Editing an antibody Fv against a Rhizobium BON domain-containing protein

The target was a BON domain-containing protein from Rhizobium, possibly a single domain of it: MVFKERTFFGTDPGDVAADQPADLEARVADTLAAMRDIEASDVSVVSRGNTIVLSGFIGSPDEADRAVEAAKSVEGVNEVVNQLTIPEMRN

The starting Fv, numbered sequentially along its heavy (H:) and light (L:) chains, was: VH: EVQLVQSGAEVKKPGESLKISCKGSGYTSTFPYVHWVRQAPGQRLEWMGSISTDTGKPAYNQKFKDRFVFSLDTSVSTAYLQISSLKAEDTAVYYCARILDMSLRYWGQGTTVTVSS VL: DIQMTQSPSSVSASVGDRVTITCSASQGIRKLLNWYQQKPGKAPKLLIYHASRLQSGVPSRFSGSGSGTDFTLTISSLQPEDFATYYCQYSSISLGTFGGGTKLEIK

In silico complex, binder last:
Amino acid sequence: MVFKERTFFGTDPGDVAADQPADLEARVADTLAAMRDIEASDVSVVSRGNTIVLSGFIGSPDEADRAVEAAKSVEGVNEVVNQLTIPEMRN
Amino acid sequence: EVQLVQSGAEVKKPGESLKISCKGSGYTSTFPYVHWVRQAPGQRLEWMGSISTDTGKPAYNQKFKDRFVFSLDTSVSTAYLQISSLKAEDTAVYYCARILDMSLRYWGQGTTVTVSS
Amino acid sequence: DIQMTQSPSSVSASVGDRVTITCSASQGIRKLLNWYQQKPGKAPKLLIYHASRLQSGVPSRFSGSGSGTDFTLTISSLQPEDFATYYCQYSSISLGTFGGGTKLEIK
């Protein structure tokens, strides 16, 4: 079950100031780029408030699912819209 | 404000079963997974596995693929760890935790399980 | 499967000392490395995530560094409350592998 609650708008007092909506795109993109089990170089991340839209290309449905899950795990993300395209593979 | 409250300590005999609950509350983002972590007395943290809060699909550490079952009850916002055919080696503290920013940000207080004859 | 090797297994230090703890991954994990502190009888507490990002409320004397396979946690000036066990963890969303822990003891 997923808890769909209002995302808080608060700055944690640590040394990270990445809690603004614009910074949300960068934090999600950084998270996707760090993952070992997806290729995110062709993924586009756009925030609309606390909603993340993922678009562009990814290698498989499993990778798309992992990308969506990773974006959902970023603090401040309420919803992820999956618009990723899986190009036809040569196998 | 995010809280994970686990069920109380358990004292069991070998061969019995138990079910630990982990109830979540508070305002927060979606938490796509609940993780389970074990710590035997004086030992290191052991990752047991996780369960997707979206699909209910578990992933188990190979060591814990037998006798350990993760589940969810969405009606009460609760994750469960069930252990069957208890052995003395199952004596440990069991933690639930929820992931945020690719890290285990929120932890339950732990459930102490003692298995002895 | 990713193995995490943490060293040293224990370290004795005095208040005010600089302490460095290391963690090595069996394969490259980029920056998917977290650090936790655990005191006896308590749940672990997140200190650092994404190798170097300090969690809210954690004192700035804690810092993390590294990428790929080799990572460090540094406490720049040890305080009495820092005597605890420290764990590194490789984390993906559905998976997590802990290092063996480093017990930091008073000298």
């Amino acid at each position: 079950m997923v808890f769909k609650e209002r995302t808080f708008f608060g700055t944690d007092p640590g040394d990270v100031a990445a809690d603004q909506p614009a910074d949300l795109e960068a934090r999600v993109a950084d998270t996707l780029a760090a993952m070992r089990d997806i290729e995110a170089s062709d993924v586009s991340v756009v925030s609309r408030g606390n909603t993340i839209v993922l678009s562009g290309f990814i290698g498989s449905p499993d990778e798309a699912d992992r990308a969506v899950e990773a974006a959902k795990s970023v603090e401040g993300v309420n919803e992820v819209v999956n618009q990723l395209t899986i190009p036809e593979m040569r196998n | 404000e995010v809280q994970l409250v686990q069920s109380g300590a358990e004292v069991k005999k070998p061969g019995e079963s138990l079910k630990i609950s982990c109830k979540g509350s508070g305002y927060t983002s979606t938490f796509p997974y609940v993780h389970w972590v074990r710590q035997a007395p004086g030992q290191r943290l052991e990752w047991m596995g996780s369960i997707s809060t979206d699909t209910g699909k578990p992933a188990y550490n190979q060591k814990f693929k037998d006798r350990f079952v993760f589940s969810l009850d969405t009606s009460v916002s609760t994750a469960y760890l069930q252990i069957s055919s208890l052995k003395a080696e199952d004596t440990a503290v069991y933690y639930c935790a929820r992931i945020l920013d690719m890290s285990l940000r929120y932890w339950g207080q732990g459930t102490t399980v003692t298995v002895s004859s | 499967d990713i193995q995490m090797t943490q060293s040293p297994s224990s370290v004795s230090a005095s208040v005010g000392d600089r302490v460095t703890i290391t963690c090595s991954a069996s394969q490259g994990i980029r920056k998917l490395l977290n650090w936790y502190q655990q005191k006896p009888g308590k749940a672990p507490k997140l200190l650092i995530y994404h190798a170097s990002r300090l969690q809210s409320g954690v004192p700035s004397r804690f810092s993390g560094s590294g990428s790929g396979t080799d990572f460090t946690l540094t406490i720049s000036s040890l305080q009495p409350e820092d005597f605890a066990t420290y764990y590194c963890q490789y984390s993906s969303i559905s998976l997590g592998t802990f290092g063996g822990g480093t017990k930091l003891e008073i000298k």

Every structure and binding effect described here was predicted by computation, not measured.

The first trial made the edit L:p.Ser91Asn in CDR-L3, where the serine had no stable contact with the target. The edit was computed to be favorable, and the variant became the baseline, the design on which further edits were built and judged. The asparagine made no stable contact either, but the Fv shifted. H:Met102 now met the target's Ala70, L:Arg30 its Arg36 and L:Leu32 its Met35, while H:Asp101 stopped resting against its Glu75. Any benefit was probably indirect, arising from how the loops were seated.

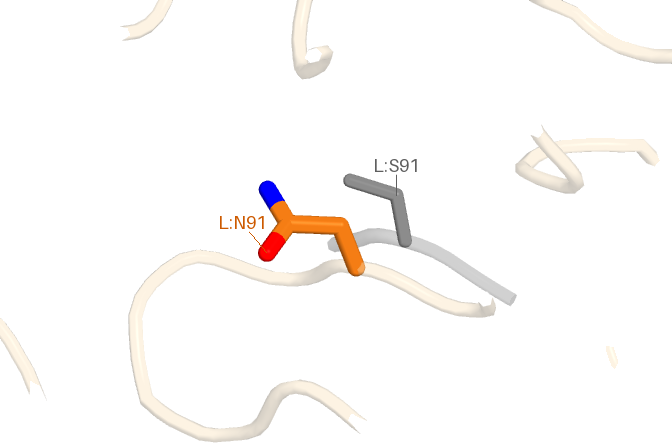
The edit L:p.Ser91Asn, with the old side chain gray and the new one orange; target residues, blue in close-ups, are too distant to appear here. Dashes in these pictures mark polar contacts in a single prediction; some don't hold up in repeat predictions, and the text doesn't count them.

The second trial introduced H:p.Leu100Pro in CDR-H3, replacing a leucine that lay against the target's Glu75. The variant was predicted to bind far worse and was discarded. It could not be placed reliably on the target, so its contacts were unknown. Proline restricts the backbone and lacks an amide hydrogen, and it may have distorted the loop.

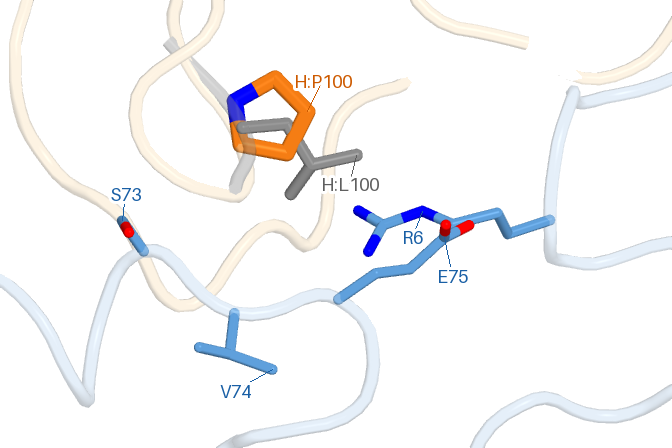
H:p.Leu100Pro, with the variant overlaid on the earlier pose beside target Ser73, Val74 and Glu75.

In the third trial, H:p.Asp54Pro replaced a CDR-H2 aspartate that formed a salt bridge with the target's Lys72. This was computed to be unfavorable, and the baseline stood. The proline found no lasting partner, and the Fv moved, bringing H:Asp101 against target Val74 and Glu75 and taking L:His50 off target Thr31. Giving up a contact with no local replacement, perhaps while straining the loop, was the likely cost.

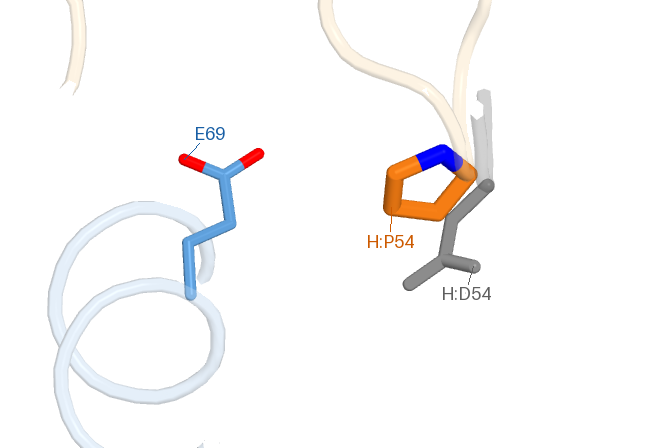
H:p.Asp54Pro near target Glu69, with the old binder overlaid on the new pose.

The fourth trial tested L:p.Ile93Arg in CDR-L3, where isoleucine rested on Glu69 and Ala70 of a target helix. Predicted binding was far worse, and the edit was dropped. No dependable model of the complex emerged. Although arginine could in principle pair with the glutamate, a long, charged side chain may have been hard to accommodate against the small, nonpolar alanine.

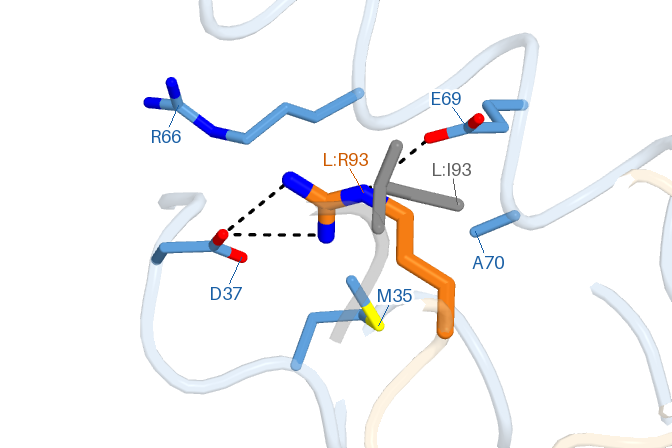
L:p.Ile93Arg among target Met35, Asp37, Arg66, Glu69 and Ala70.

The fifth trial made H:p.Tyr33Arg in CDR-H1. The tyrosine had leaned on the target's Glu69 and hydrogen-bonded to it. The variant was predicted to bind better and became the new baseline. Arginine formed a salt bridge with the same glutamate, and a shift in pose brought L:Ile93 against target Arg66. A positive partner probably suited this carboxylate better than a neutral hydroxyl did.

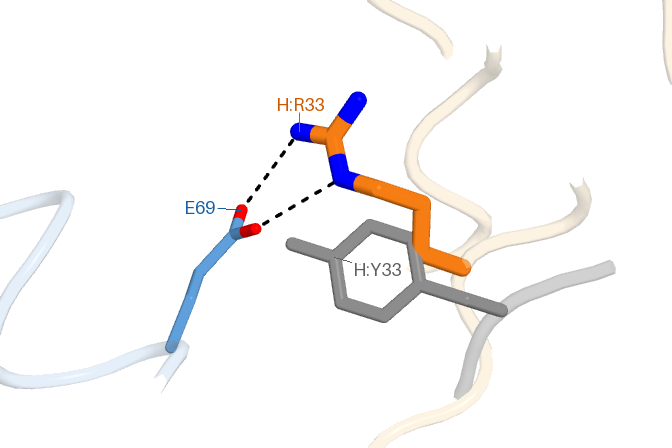
H:p.Tyr33Arg beside target Glu69.

The sixth trial, L:p.Gly28Ala, added a methyl group to a CDR-L1 glycine whose backbone hydrogen-bonded to the target's Arg36. The computed effect was neutral, so glycine stayed. Alanine preserved the bond, and elsewhere L:His50 came to touch target Ala34. Because the interaction used the main chain, a small side chain apparently made little difference.

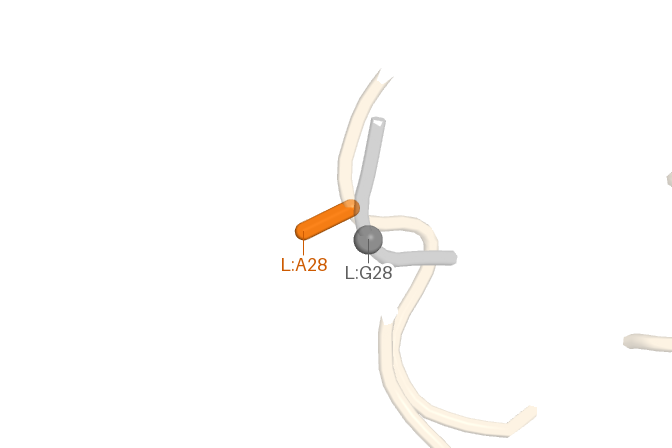
L:p.Gly28Ala, with no target residue near enough to be drawn.

The seventh trial returned to the aspartate paired with the target's Lys72, this time with H:p.Asp54Gln. Predicted binding was essentially unchanged, and the edit was not kept. Glutamine lay along the lysine and hydrogen-bonded to it. Set beside the proline result, this suggested that the negative charge was dispensable as long as the position still engaged the target.

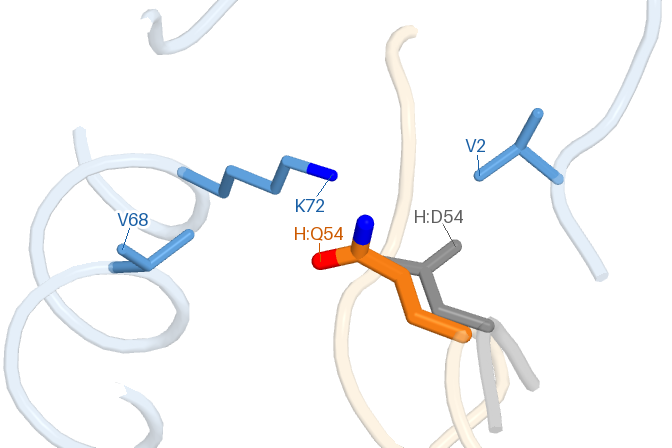
H:p.Asp54Gln near target Val2, Val68 and Lys72, with the old binder overlaid on the new pose.

The eighth trial made H:p.Asp101Trp in CDR-H3. The aspartate shared a main-chain hydrogen bond with the target's Ser73 and also bonded to the backbone of its Glu75, although this put like charges close together. The edit was computed to be strongly unfavorable and was rejected. Tryptophan kept the Ser73 bond and pressed against target Arg27, Val74 and Glu75, but no longer bonded to the Glu75 backbone. Elsewhere, H:Leu100 left that glutamate, L:Arg30 lost its bond to the backbone of target Met35, and L:Arg53 lost its salt bridge to target Asp30. New contacts from L:Arg30 to target Ala33 and from L:Ser92 to target Asp37 evidently did not compensate. The bulky ring seemed to relieve the repulsion at the price of unsettling both chains.

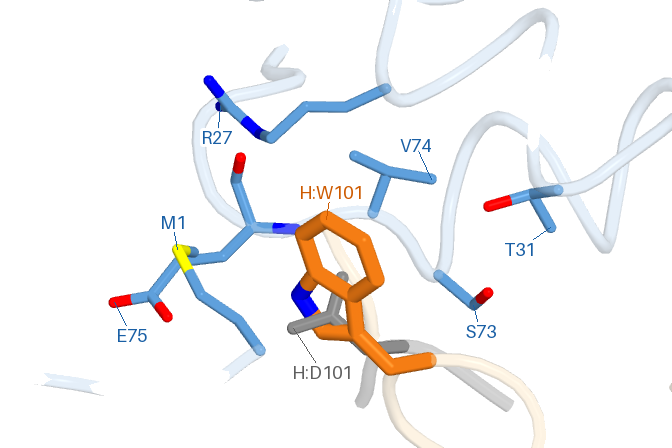
H:p.Asp101Trp among target Arg27, Thr31, Ser73, Val74 and Glu75.

In the ninth trial, L:p.Ile93Val shortened the side chain that touched the target's Arg66, Glu69 and Ala70. The variant was predicted to bind about as well as the baseline, which was retained. Valine no longer reached Arg66 but still covered Glu69 and Ala70. A compact, beta-branched hydrophobic residue appeared to be enough for this patch.

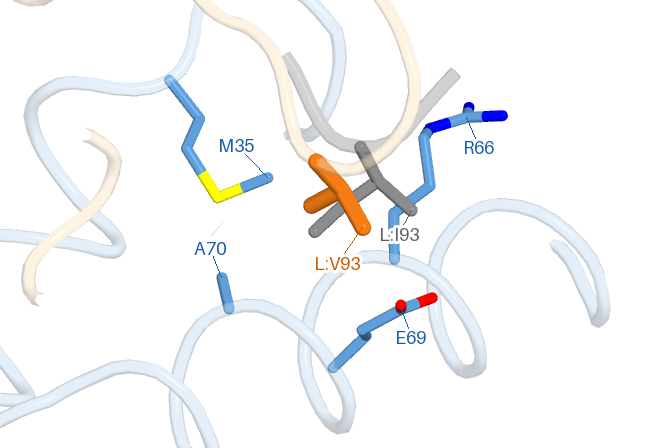
L:p.Ile93Val with target Met35, Arg66, Glu69 and Ala70.

The tenth trial combined L:p.Tyr49Phe/L:p.Ile93Gln. The framework tyrosine only grazed the target's Gln20, while the isoleucine sat against its Arg66, Glu69 and Ala70. Together the edits were computed to be unfavorable, and neither was carried forward. L:Phe49 had no stable contact, L:Gln93 touched only Glu69 and Ala70, and the backbone of H:Met102 lost a hydrogen bond to target Ser73. Valine had given up Arg66 without a predicted penalty, so the polarity or shape of glutamine was a likelier cause, though the framework edit could not be excluded.

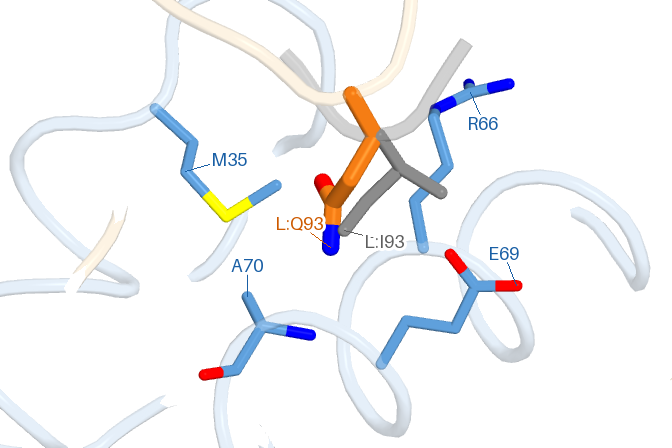
L:p.Ile93Gln with target Met35, Arg66, Glu69 and Ala70.

The eleventh trial tested H:p.Phe31Met at a CDR-H1 position with no consistent target contact. It made no appreciable difference to predicted binding, and phenylalanine remained. Methionine did not engage the target either, which probably explained why one hydrophobic residue could stand in for the other.

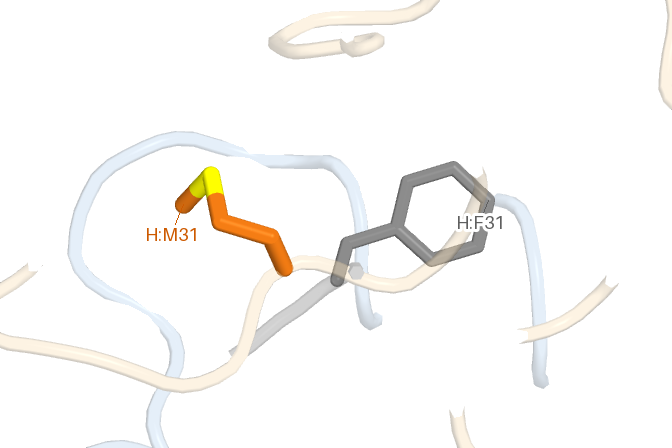
H:p.Phe31Met, with the old binder overlaid on the new pose and no target residue within drawing range.

The twelfth trial paired H:p.Asp101Gly/L:p.Arg30Lys. The aspartate hydrogen-bonded to the target backbone at Ser73 and Glu75. The arginine, in CDR-L1, did so at Ala33 and Met35 while lying across Ala34. This variant was predicted to bind far worse and was set aside. Its position on the target was too uncertain for contacts to be read. Glycine may have loosened CDR-H3, and lysine may have been unable to span backbone carbonyls as a broad guanidinium group can, but the effects could not be separated.

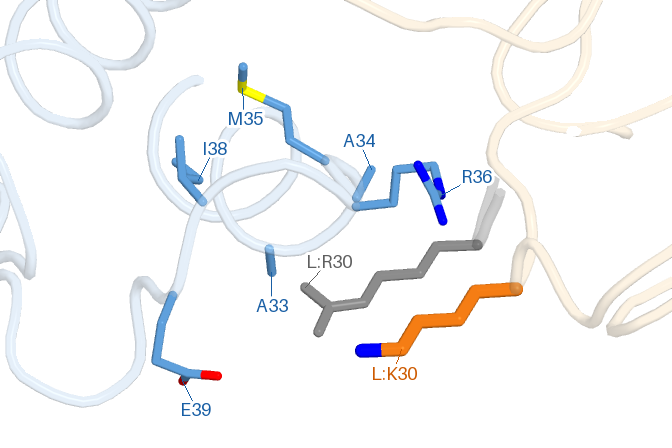
L:p.Arg30Lys, with the variant overlaid on the earlier pose beside target Ala33, Ala34, Met35 and Arg36.

The thirteenth trial, H:p.Arg33Gly, removed the side chain that formed a salt bridge with the target's Glu69. The edit was computed to be unfavorable, so arginine was kept. Glycine made only glancing contact with the glutamate. The predicted preference for arginine over both tyrosine and glycine supported the idea that this position benefited from a positive charge with enough reach.

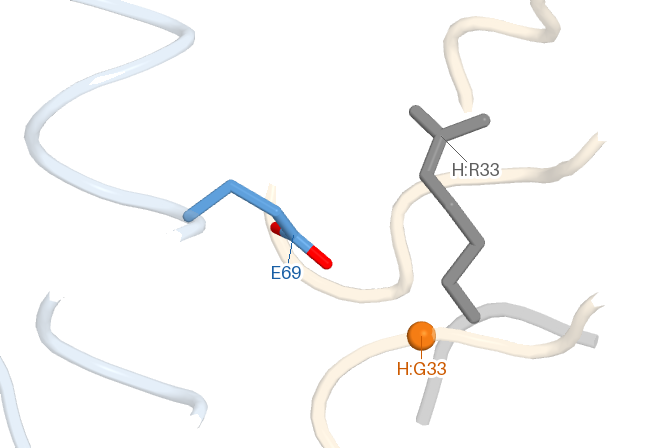
H:p.Arg33Gly beside target Glu69.

The fourteenth trial made H:p.Met102Ile/L:p.Ile93Leu. The CDR-H3 methionine touched the target's Thr31, Met35 and Ala70 and bonded through its backbone to Ser73, while the light-chain isoleucine touched target Arg66, Glu69 and Ala70. The pair was predicted to bind worse, leaving the baseline unchanged. H:Ile102 kept all the methionine's partners, and L:Leu93 merely exchanged target Arg66 for Met35. The contacts did not explain the result, although altered branching at either position might have impaired the fit.

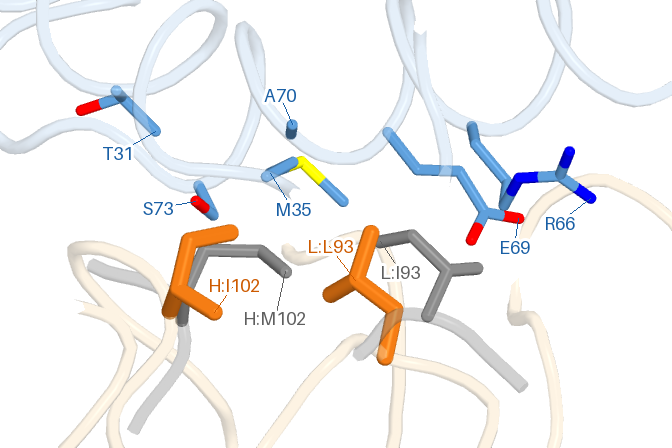
H:p.Met102Ile/L:p.Ile93Leu with target Thr31, Met35, Arg66, Glu69, Ala70 and Ser73.

The fifteenth trial introduced L:p.Arg53His/L:p.Ile93Tyr. The CDR-L2 arginine formed a salt bridge with the target's Asp30 and rested on its Gln20, and the isoleucine again lay on target Arg66, Glu69 and Ala70. The combination was computed to be unfavorable and was not adopted. Histidine had no stable partner. Tyrosine stayed on Glu69 and Ala70 and bonded to the Glu69 backbone, but H:Met102 lost its bond to target Ser73. The missing salt bridge, crowding by the aromatic ring, or both could have been responsible.

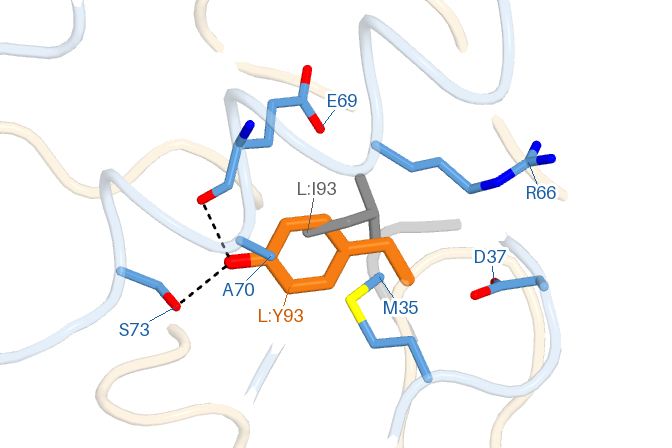
L:p.Ile93Tyr among target Met35, Asp37, Arg66, Glu69, Ala70 and Ser73.

The sixteenth trial made H:p.Asp54Tyr/H:p.Asp101Asn. H:Asp54 held the salt bridge to the target's Lys72, and H:Asp101 bonded to the target backbone at Ser73 and Glu75, close to the latter's negative charge. The variant was predicted to bind better and became the baseline. Tyrosine spread along the target helix over Asp65, Val68, Glu69 and Lys72. Asparagine preserved the backbone bonds and added a hydrogen bond to the Glu75 side chain. H:Thr55 also met target Asp65 and H:Ile99 met target Ser73, while H:Arg105 lost its salt bridge to Glu75. The ring plausibly offered broader packing, and the amide plausibly removed a repulsion while keeping aspartate's shape, as neither tryptophan nor glycine could. Neither edit was tried alone, so the credit belonged to the pair.

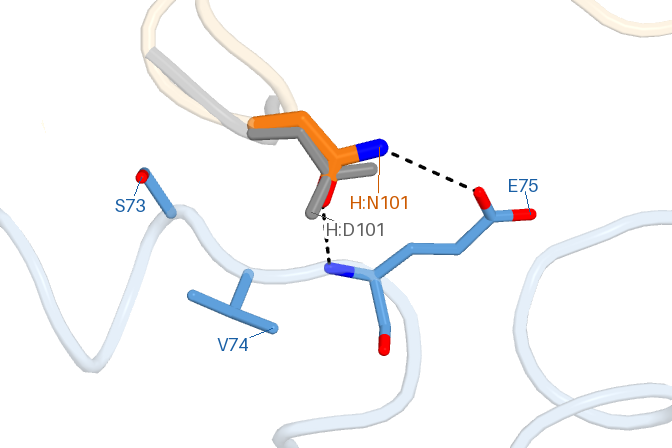
H:p.Asp101Asn near target Ser73, Val74 and Glu75, with the old binder overlaid on the new pose.

This variant was the best design overall, carrying H:p.Tyr33Arg/H:p.Asp54Tyr/H:p.Asp101Asn/L:p.Ser91Asn. It was predicted to bind far better than the starting Fv, and its interface was modelled with confidence. Its sequence was: VH: EVQLVQSGAEVKKPGESLKISCKGSGYTSTFPRVHWVRQAPGQRLEWMGSISTYTGKPAYNQKFKDRFVFSLDTSVSTAYLQISSLKAEDTAVYYCARILNMSLRYWGQGTTVTVSS VL: DIQMTQSPSSVSASVGDRVTITCSASQGIRKLLNWYQQKPGKAPKLLIYHASRLQSGVPSRFSGSGSGTDFTLTISSLQPEDFATYYCQYNSISLGTFGGGTKLEIK

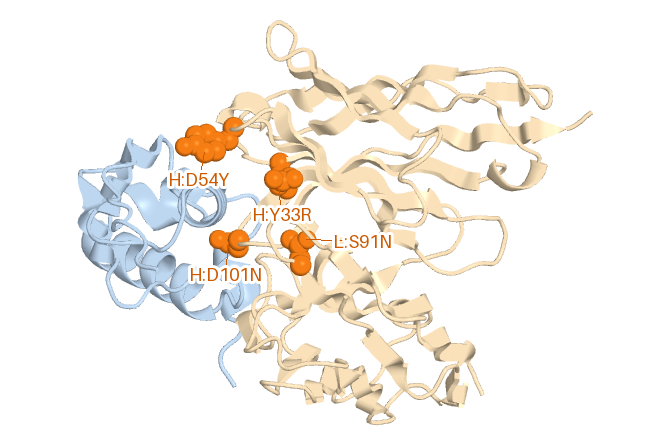
The whole final complex, with the target pale blue, the binder pale orange and side chains that differ from the start as orange spheres.

Taken together, the predictions favored a binder that gripped the target helix from Asp65 to Ser73 and the loop just beyond it. They preferred arginine at H:33 to pair with target Glu69, and a compact, beta-branched hydrophobic residue at L:93 to cover target Glu69 and Ala70. They also favored, in combination, an aromatic ring at H:54 along the helix and a small neutral amide at H:101 beside target Glu75. H:Leu100 and H:Met102 supplied the neighboring packing, and L:Asn91 seemed to help indirectly.

On the target's other stretch, from Asp30 to Arg36, the favored design kept L:Arg53 paired with Asp30 and L:Arg30 bonded to the backbone, although these arginines were only ever edited alongside other positions. L:Ile2, L:Gln27, L:Gly28 and L:Tyr90 surrounded target Arg36. The predictions argued against proline at H:54 or H:100, glycine at H:33, a bulky ring at H:101 and arginine at L:93. Less directly, through paired edits, they also discouraged replacing the light-chain arginines, putting glycine at H:101 or isoleucine at H:102, and using glutamine, leucine or tyrosine at L:93.